Antibody Fv variants against TonB from Gluconobacter japonicus

A helical tryptophan, contacted by both antibody chains, marks this site on the energy transducer TonB of Gluconobacter japonicus. Nearby lie a strand and loops rich in arginine and lysine. All structures and effects on binding described here are computed predictions, not laboratory measurements.

Target sequence: MACVCLMQVLGGFWYFHHQNDSRANRRASINWALTPAMKYPKNLLLRQVQDRVSLTCQVDPTGYAHGCHITDGRYMEFNQTALVFVEHAIFNPALQNGHPVKDDHYTLHINFRVK

Starting Fv: VH: EVQLVESGGGLVQPGGSLRLSCAASGFTLSDSQMNWVRQAPGKGLEWVGEIRHFDPEVTTHYAESVKGRFTISRDDSKNSLYLQMNSLKTEDTAVYYCARVEFAIIGPRSNSLYLDPWGQGTTVTVSS VL: DIVMTQTPLSLSVTPGQPASISCKSSQSLLSNGRYNYFNWVLQKPGQSPQRLIYEASNRASGVPDRFSGSGSGTDFTLKISRVEAEDVGVYYCMQLLELLTFGQGTKLEIK

Predicted starting complex, target first:
């Protein structure tokens, strides 16, 4: 019974999704026009330290990130900078059939480069 | 060394199909937003489509001129991006490039989105 | 879609003379009152495009200081203070604020 109900809901959801033009469907993305800028940690810049930081979040239907955590990164200051950035980022929310929905697995990679 | 190499171009008749490949080295392709860009002979650069992480079918977008005919996909085990081109038209004749979108903080306060690297391109000719 | 309009579409310049290329966008590319998601790329003859200027005014690694970018919002300019033979090619403006779009290109030639 529970499995059938869950499958019906998911099946109806996916069927409706495929019946409507895929142009109405998208994953969450950063709204670059509205999102506050990030700053290179001063001490790491002076020491010419570089890294690539990876993180994952959930993005709610109103365009804000939640539950963010670092999945790869070597330096605490870069990691903290990245987390503060994404926690203040404004997103274009995911759409399903033109309606805002939660995106359970948003991933961001940030390159900190001296030059 | 970060590099992209396209292949699969060739001569095809209108209505035909081709699959282009873009092999990435020096980085993990599935971690990046990727684009296909084309350039018709003697013309400027034209965006074809994009693919984003983890869910290519849900996260692909296409230019109106190719929507419904072209499909972007990737194979993470081969670190490769693909462009499947169906129902080809003479106006699809172009050099096709793949390019990676980078989000980077460069220097003290530069927040940047740009395309780097670009592949060398592969030529598609659609003629009767 | 954001339309990028370049002028001129072609330039012929005597070596050692300056060159200037304009690009106008149909919408502002400015974020936070400071950052323009606007780039210049250069395509040299027989080559793929390559980065030239990022964030409107910052030279990519390896780009000579005779290249400078300026502008904000909707109006952007690329200047070459002293054109050299190696500068020949087609210059494109582009934006990544939304779906990627390019200007028409400006072909630079040496007289």
């Amino acid at each position: 019974m529970a499995c059938v109900c869950l499958m019906q809901v998911l099946g109806g959801f996916w069927y409706f999704h495929h019946q409507n033009d895929s142009r109405a469907n998208r994953r969450a993305s950063i709204n670059w026009a509205l999102t506050p800028a990030m700053k290179y940690p001063k001490n790491l810049l002076l020491r010419q330290v570089q890294d690539r930081v990876s993180l994952t979040c959930q993005v709610d239907p109103t365009g804000y990130a939640h539950g963010c955590h670092i999945t790869d990164g070597r330096y605490m200051e870069f990691n903290q900078t990245a987390l503060v950035f994404v926690e203040h980022a404004i997103f274009n929310p995911a759409l399903q059939n033109g309606h805002p929905v939660k995106d359970d697995h948003y991933t961001l990679h940030i390159n900190f480069r001296v030059k | 060394e970060v590099q992209l190499v396209e292949s699969g171009g060739g001569l095809v008749q209108p209505g035909g199909s081709l699959r282009l490949s873009c092999a990435a080295s020096g980085f993990t392709l599935s971690d990046s937003q990727m684009n296909w860009v084309r350039q018709a002979p003697g013309k400027g650069l034209e965006w074809v489509g994009e693919i984003r992480h983890f869910d290519p079918e849900v996260t692909t977008h296409y230019a109106e001129s190719v929507k419904g005919r072209f499909t972007i996909s990737r194979d993470d085990s081969k670190n490769s991006l693909y462009l499947q081109m169906n129902s080809l038209k003479t106006e699809d004749t172009a050099v096709y490039y793949c390019a990676r979108v980078e989000f980077a903080i460069i220097g003290p306060r530069s927040n940047s989105l740009y395309l780097d690297p670009w592949g060398q391109g592969t030529t598609v000719t659609v003629s009767s | 879609d954001i339309v990028m309009t370049q002028t001129p579409l072609s330039l012929s310049v005597t070596p050692g003379q300056p060159a200037s290329i304009s690009c106008k966008s149909s919408q502002s590319l400015l974020s936070n009152g400071r950052y323009n998601y606007f780039n210049w790329v250069l395509q040299k003859p027989g080559q793929s495009p390559q980065r030239l200027i990022y964030e409107a005014s910052n030279r990519a690694s390896g780009v000579p200081d005779r290249f400078s970018g300026s502008g904000s919002g909707t109006d952007f300019t690329l200047k070459i203070s002293r054109v050299e033979a190696e500068d020949v090619g087609v210059y494109y403006c582009m934006q990544l604020l939304e779906l990627l779009t390019f200007g028409q290109g400006t072909k630079l030639e040496i007289k």

Numbering is sequential along each chain. Heavy and light chain residues carry the prefixes H: and L:, and target residues have none. Initially, CDR-H3 pairs its backbone with Asn111 and Arg113, CDR-L1 lies along Trp32 to Ala37, and CDR-H2 meets Arg27 and Ser29. Each mutant is made from and compared with the current lead, at first the starting Fv.

H:T59Y with H:N111W ranks far worse. In the starting Fv, H:Thr59 rests against Arg27, while H:Asn111 contacts Ala37 and hydrogen-bonds to the Met38 backbone. The mutant cannot be placed reliably on the target. Large rings may fit poorly at either small polar position.

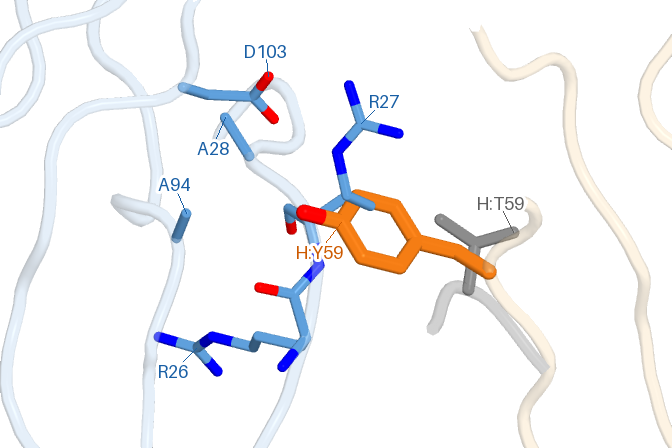
H:T59Y overlaid on the earlier pose near Arg26, Arg27 and Ala28, with the old side chain gray, the new one orange and target residues blue. The close-ups each come from a single predicted structure, whose polar contacts are dashed; the description keeps to bonds found in a majority of the models.

H:I106Y with H:P108V lowers predicted affinity. In the current lead, these CDR-H3 residues lie against Lys115 and Leu45, respectively. No dependable complex emerges for the mutant, though added bulk or the loss of proline's rigidity could disturb the loop.

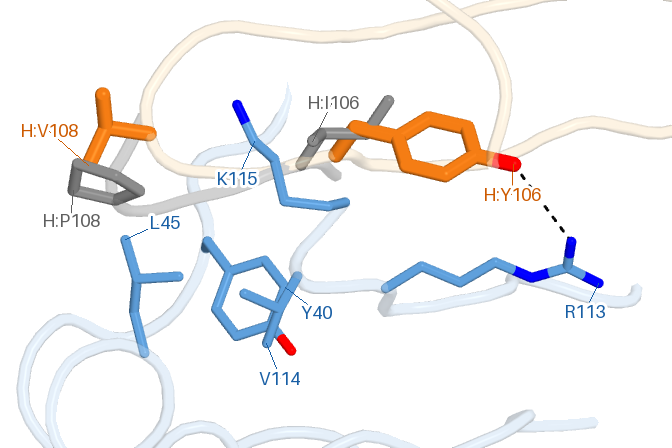
H:I106Y and H:P108V with Tyr40, Leu45, Arg113 and Lys115.

H:I105V with H:R109G ranks better and becomes the current lead. Valine keeps isoleucine's contacts with Met38, Tyr40 and Phe112 and its backbone pairing with Asn111 and Arg113. H:Arg109 had no stable partner, and glycine only grazes Met38 and Tyr40, while H:Pro108 leaves Leu45. These contacts do not explain the gain, although smaller residues may help the loop settle.

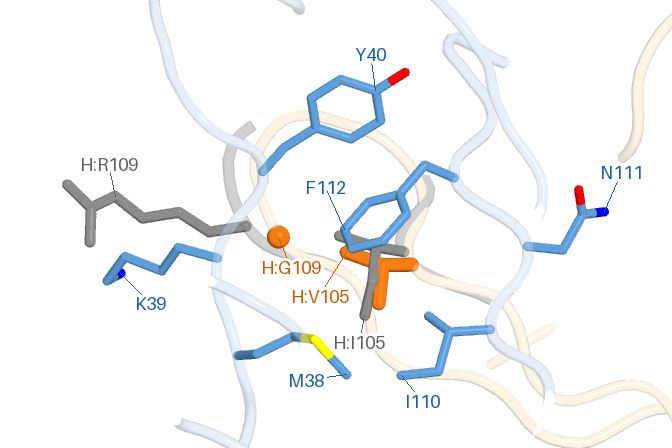
H:I105V and H:R109G with Met38, Lys39, Tyr40 and Phe112.

The mutant carrying H:Y114N and L:S31R is expected to be a weaker binder. H:Tyr114 hydrogen-bonded to Arg113, whereas the shorter asparagine finds no lasting contact. L:Ser31 bonded to the backbone of Trp32 and Ala33, whereas arginine merely brushes Asn31 and Ala33. The Fv shifts, and H:Glu102 loses its salt bridge to Arg52. The missing polar bonds plausibly account for the loss.

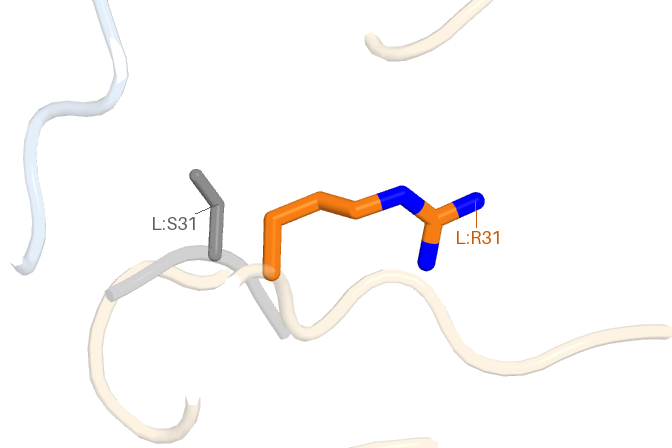
L:S31R, with the old binder overlaid on the new pose and no target residue near enough to draw.

H:G107K with L:N32F brings a large predicted loss. H:Gly107 paired with the Arg113 backbone, and L:Asn32 hydrogen-bonded to the Thr35 backbone. The mutant's placement is uncertain, but lysine may not suit the conformation glycine adopts, and a phenyl ring cannot replace an amide's hydrogen bond.

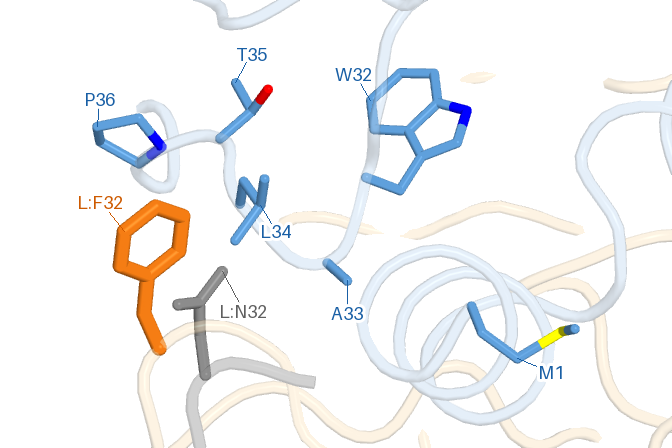
L:N32F beside the target segment from Trp32 to Pro36.

Together, H:D116R and L:Y37W are predicted to diminish binding. The tryptophan lies against Trp32, as the tyrosine did. H:Asp116 made only glancing contact with Arg113, and arginine now puts a like charge beside it, while the H:Tyr114 bond to Arg113 disappears. These costs may outweigh gains elsewhere, including a salt bridge from H:Asp31 to Arg52.

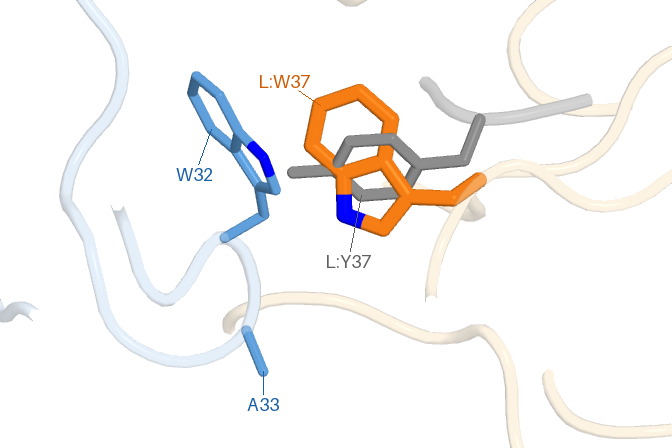
L:Y37W with Trp32 and Ala33.

With H:A104L and L:S31F, predicted affinity is much lower. H:Ala104 lightly touched Asn111, and L:Ser31 bonded to the backbone of Trp32 and Ala33. No trustworthy arrangement is found for the mutant. Phenylalanine lacks serine's hydroxyl, and either larger side chain could crowd the interface.

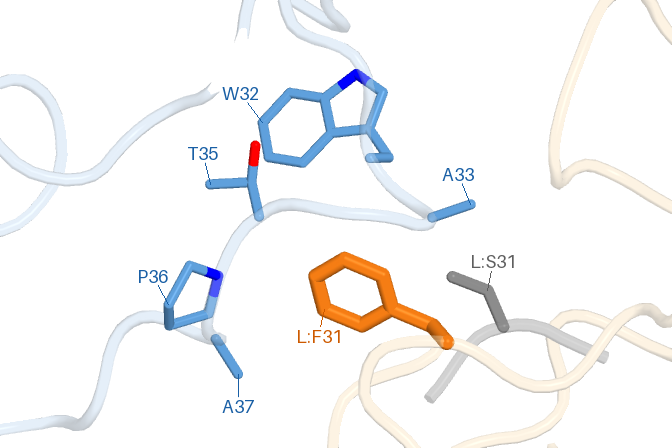
L:S31F with Trp32, Ala33, Thr35 and Pro36.

H:R100T with H:G109Y ranks far worse. Threonine removes a positive charge near Arg52 and makes no steady contact. Tyrosine leans on Lys39, where glycine only skimmed Met38 and Tyr40, and new hydrogen bonds reach Thr107 and Val114 elsewhere. These seemingly favorable contacts leave the result unexplained; a cost to the shape of CDR-H3 is possible.

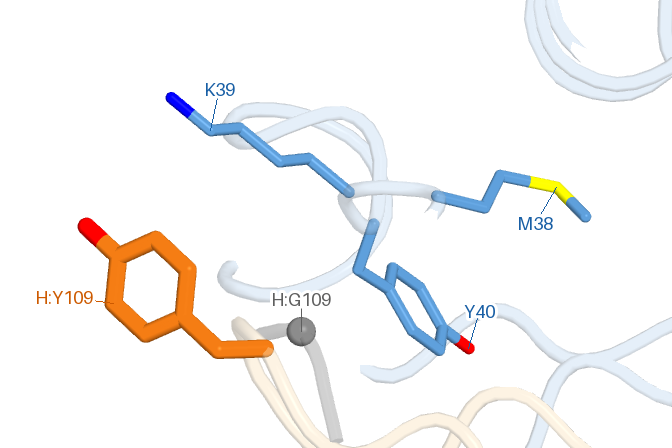
H:G109Y with Met38, Lys39 and Tyr40.

H:F54D with H:T59E gives a large predicted gain, and both mutations are carried forward. H:Thr59 scarcely reached Arg26 and Arg27, but glutamate lies against both and hydrogen-bonds to the Arg27 backbone. H:Asp54, like the phenylalanine, only grazes Arg27, and also brushes Thr107. H:Arg52 and H:His53 gain bonds to the backbones of Ala28 and Thr107, and H:Asp31 replaces H:Glu102 in the salt bridge with Arg52. A more acidic CDR-H2 probably complements this basic patch, though neither mutation is tested alone.

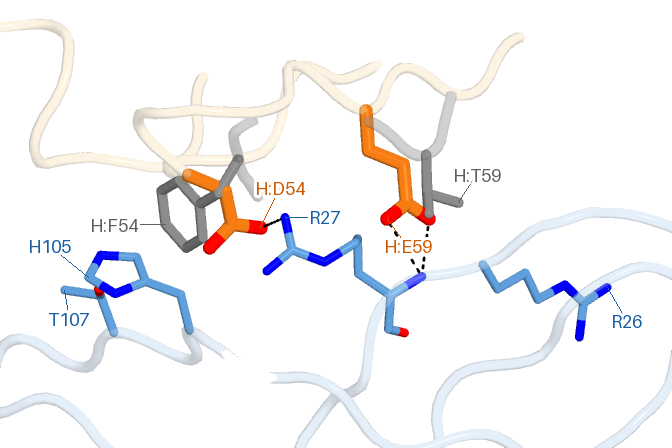
H:T59E and H:F54D with Arg26, Arg27, His105 and Thr107.

H:I106S with L:Y35N is predicted to boost binding, making this mutant the current lead. Serine trades isoleucine's packing against Lys115 for light contacts with Tyr40 and Arg113 to Lys115, while asparagine keeps tyrosine's contact with Ala37. H:Asn111 stops packing against Met38, but H:Gly107 adds a backbone bond to Val114. Less bulk may allow the strand pairing to extend.

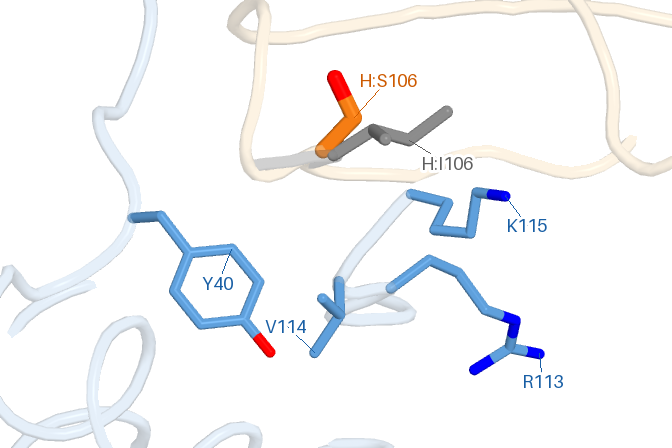
H:I106S with Tyr40, Arg113, Val114 and Lys115.

H:H53W with H:S110Q is expected to give a much weaker binder. Tryptophan retains histidine's bond to the Thr107 backbone and adds packing from Thr107 to His109. Glutamine loses serine's bond to the Met38 backbone. The Arg52 salt bridge and the bonds to Ala28 and Val114 also vanish, suggesting that extra packing does not repay the lost polar contacts.

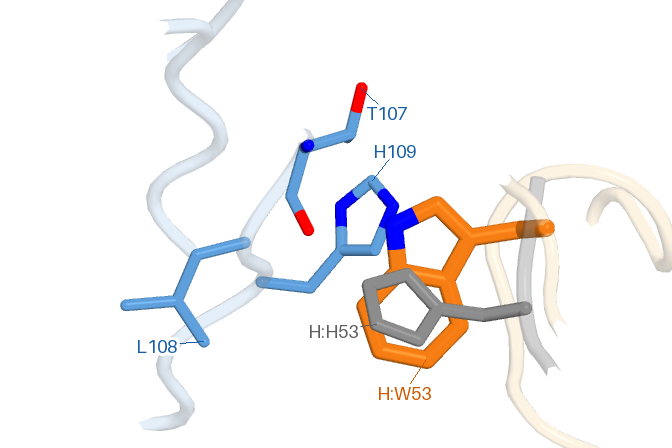
H:H53W with Thr107, Leu108 and His109.

For H:F103V with L:N35W, the predicted loss is large. H:Phe103 sat among Trp32, Met38, Phe85, Leu108 and Ile110, and L:Asn35 touched Ala37. The mutant has no well-defined position on the target. Valine probably underfills this hydrophobic pocket, although the bulky tryptophan may also contribute.

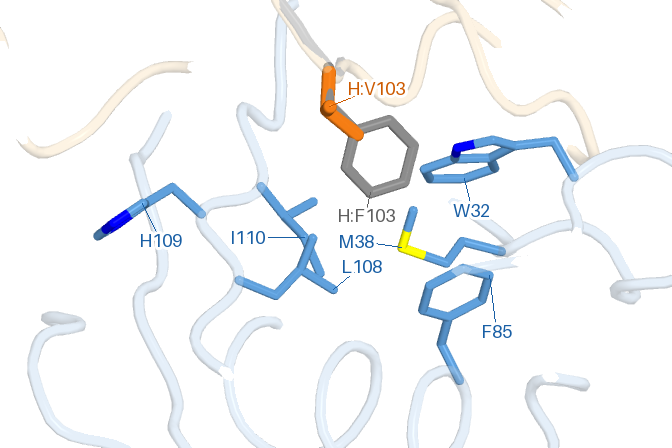
H:F103V with Trp32, Met38, Phe85, Leu108 and Ile110.

H:E59Q with H:V105Q ranks far worse. H:Glu59 engaged Arg26 and Arg27, and H:Val105 nestled against Met38, Tyr40 and Phe112. The new contacts cannot be modelled with confidence. One glutamine removes a complementary charge and the other brings a polar amide to a hydrophobic patch, so either could be responsible.

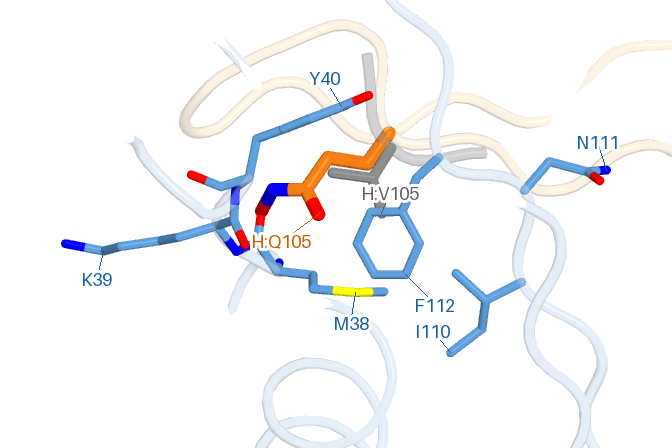
H:V105Q with Met38, Tyr40, Ile110 and Phe112.

H:D31S with L:S31K sharply lowers predicted affinity. H:Ser31 keeps contact with His109 but lacks aspartate's salt bridge to Arg52. L:Lys31 still touches Ala33, without serine's bonds to the backbone of Trp32 and Thr35. The Fv moves and loses its bonds to Ala28 and Val114, so either original residue may help hold it in register.

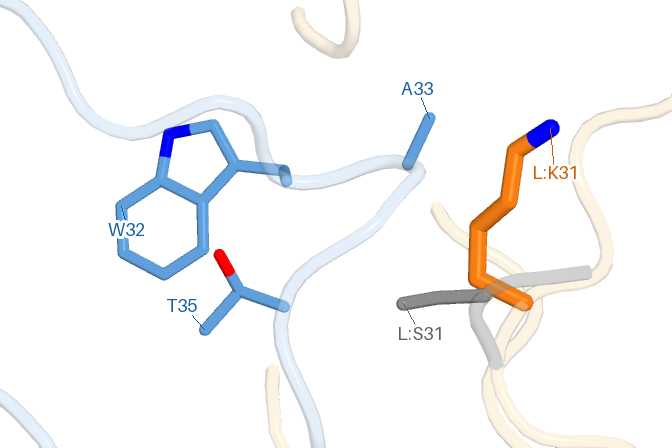
L:S31K with Trp32, Ala33 and Thr35.

The best design overall carries H:F54D, H:T59E, H:I105V, H:I106S, H:R109G and L:Y35N. It ranks far better than the starting Fv, and its interface is predicted with confidence.

Final Fv: VH: EVQLVESGGGLVQPGGSLRLSCAASGFTLSDSQMNWVRQAPGKGLEWVGEIRHDDPEVETHYAESVKGRFTISRDDSKNSLYLQMNSLKTEDTAVYYCARVEFAVSGPGSNSLYLDPWGQGTTVTVSS VL: DIVMTQTPLSLSVTPGQPASISCKSSQSLLSNGRNNYFNWVLQKPGQSPQRLIYEASNRASGVPDRFSGSGSGTDFTLKISRVEAEDVGVYYCMQLLELLTFGQGTKLEIK

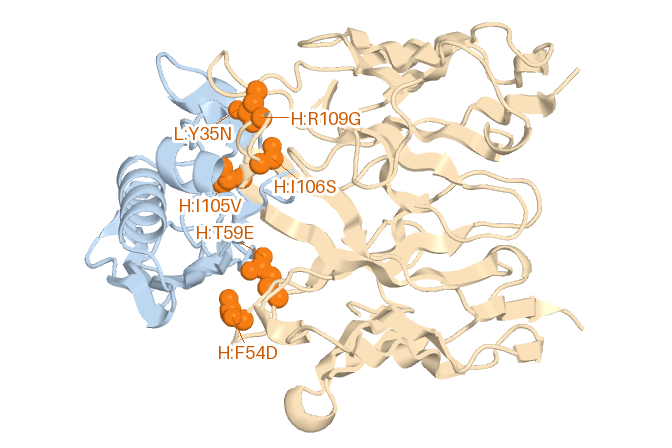
The final complex, with the target pale blue, the binder pale orange and side chains that differ from the start as orange spheres.

Against this target, the predictions favor a CDR-H3 that pairs its backbone with Asn111, Arg113 and Val114. It places aromatic H:Phe103 in the pocket beside Trp32 and a branched hydrophobic residue at H:105 against Met38, Tyr40 and Phe112. Small residues are preferred at H:104, H:106, H:107 and H:109. Acidic side chains are favored at H:54 and H:59, near Arg27, and at H:31, opposite Arg52. Compact polar residues at H:110, H:111, L:31, L:32 and L:35 suit the stretch from Trp32 to Met38, where several bond to the target backbone.

The predictions disfavor bulky replacements at these small or polar positions, especially L:31, as well as added positive charge near Arg113, a smaller residue at H:103 and a polar one at H:105. Because every mutant combines two mutations, each preference for a single position remains an inference.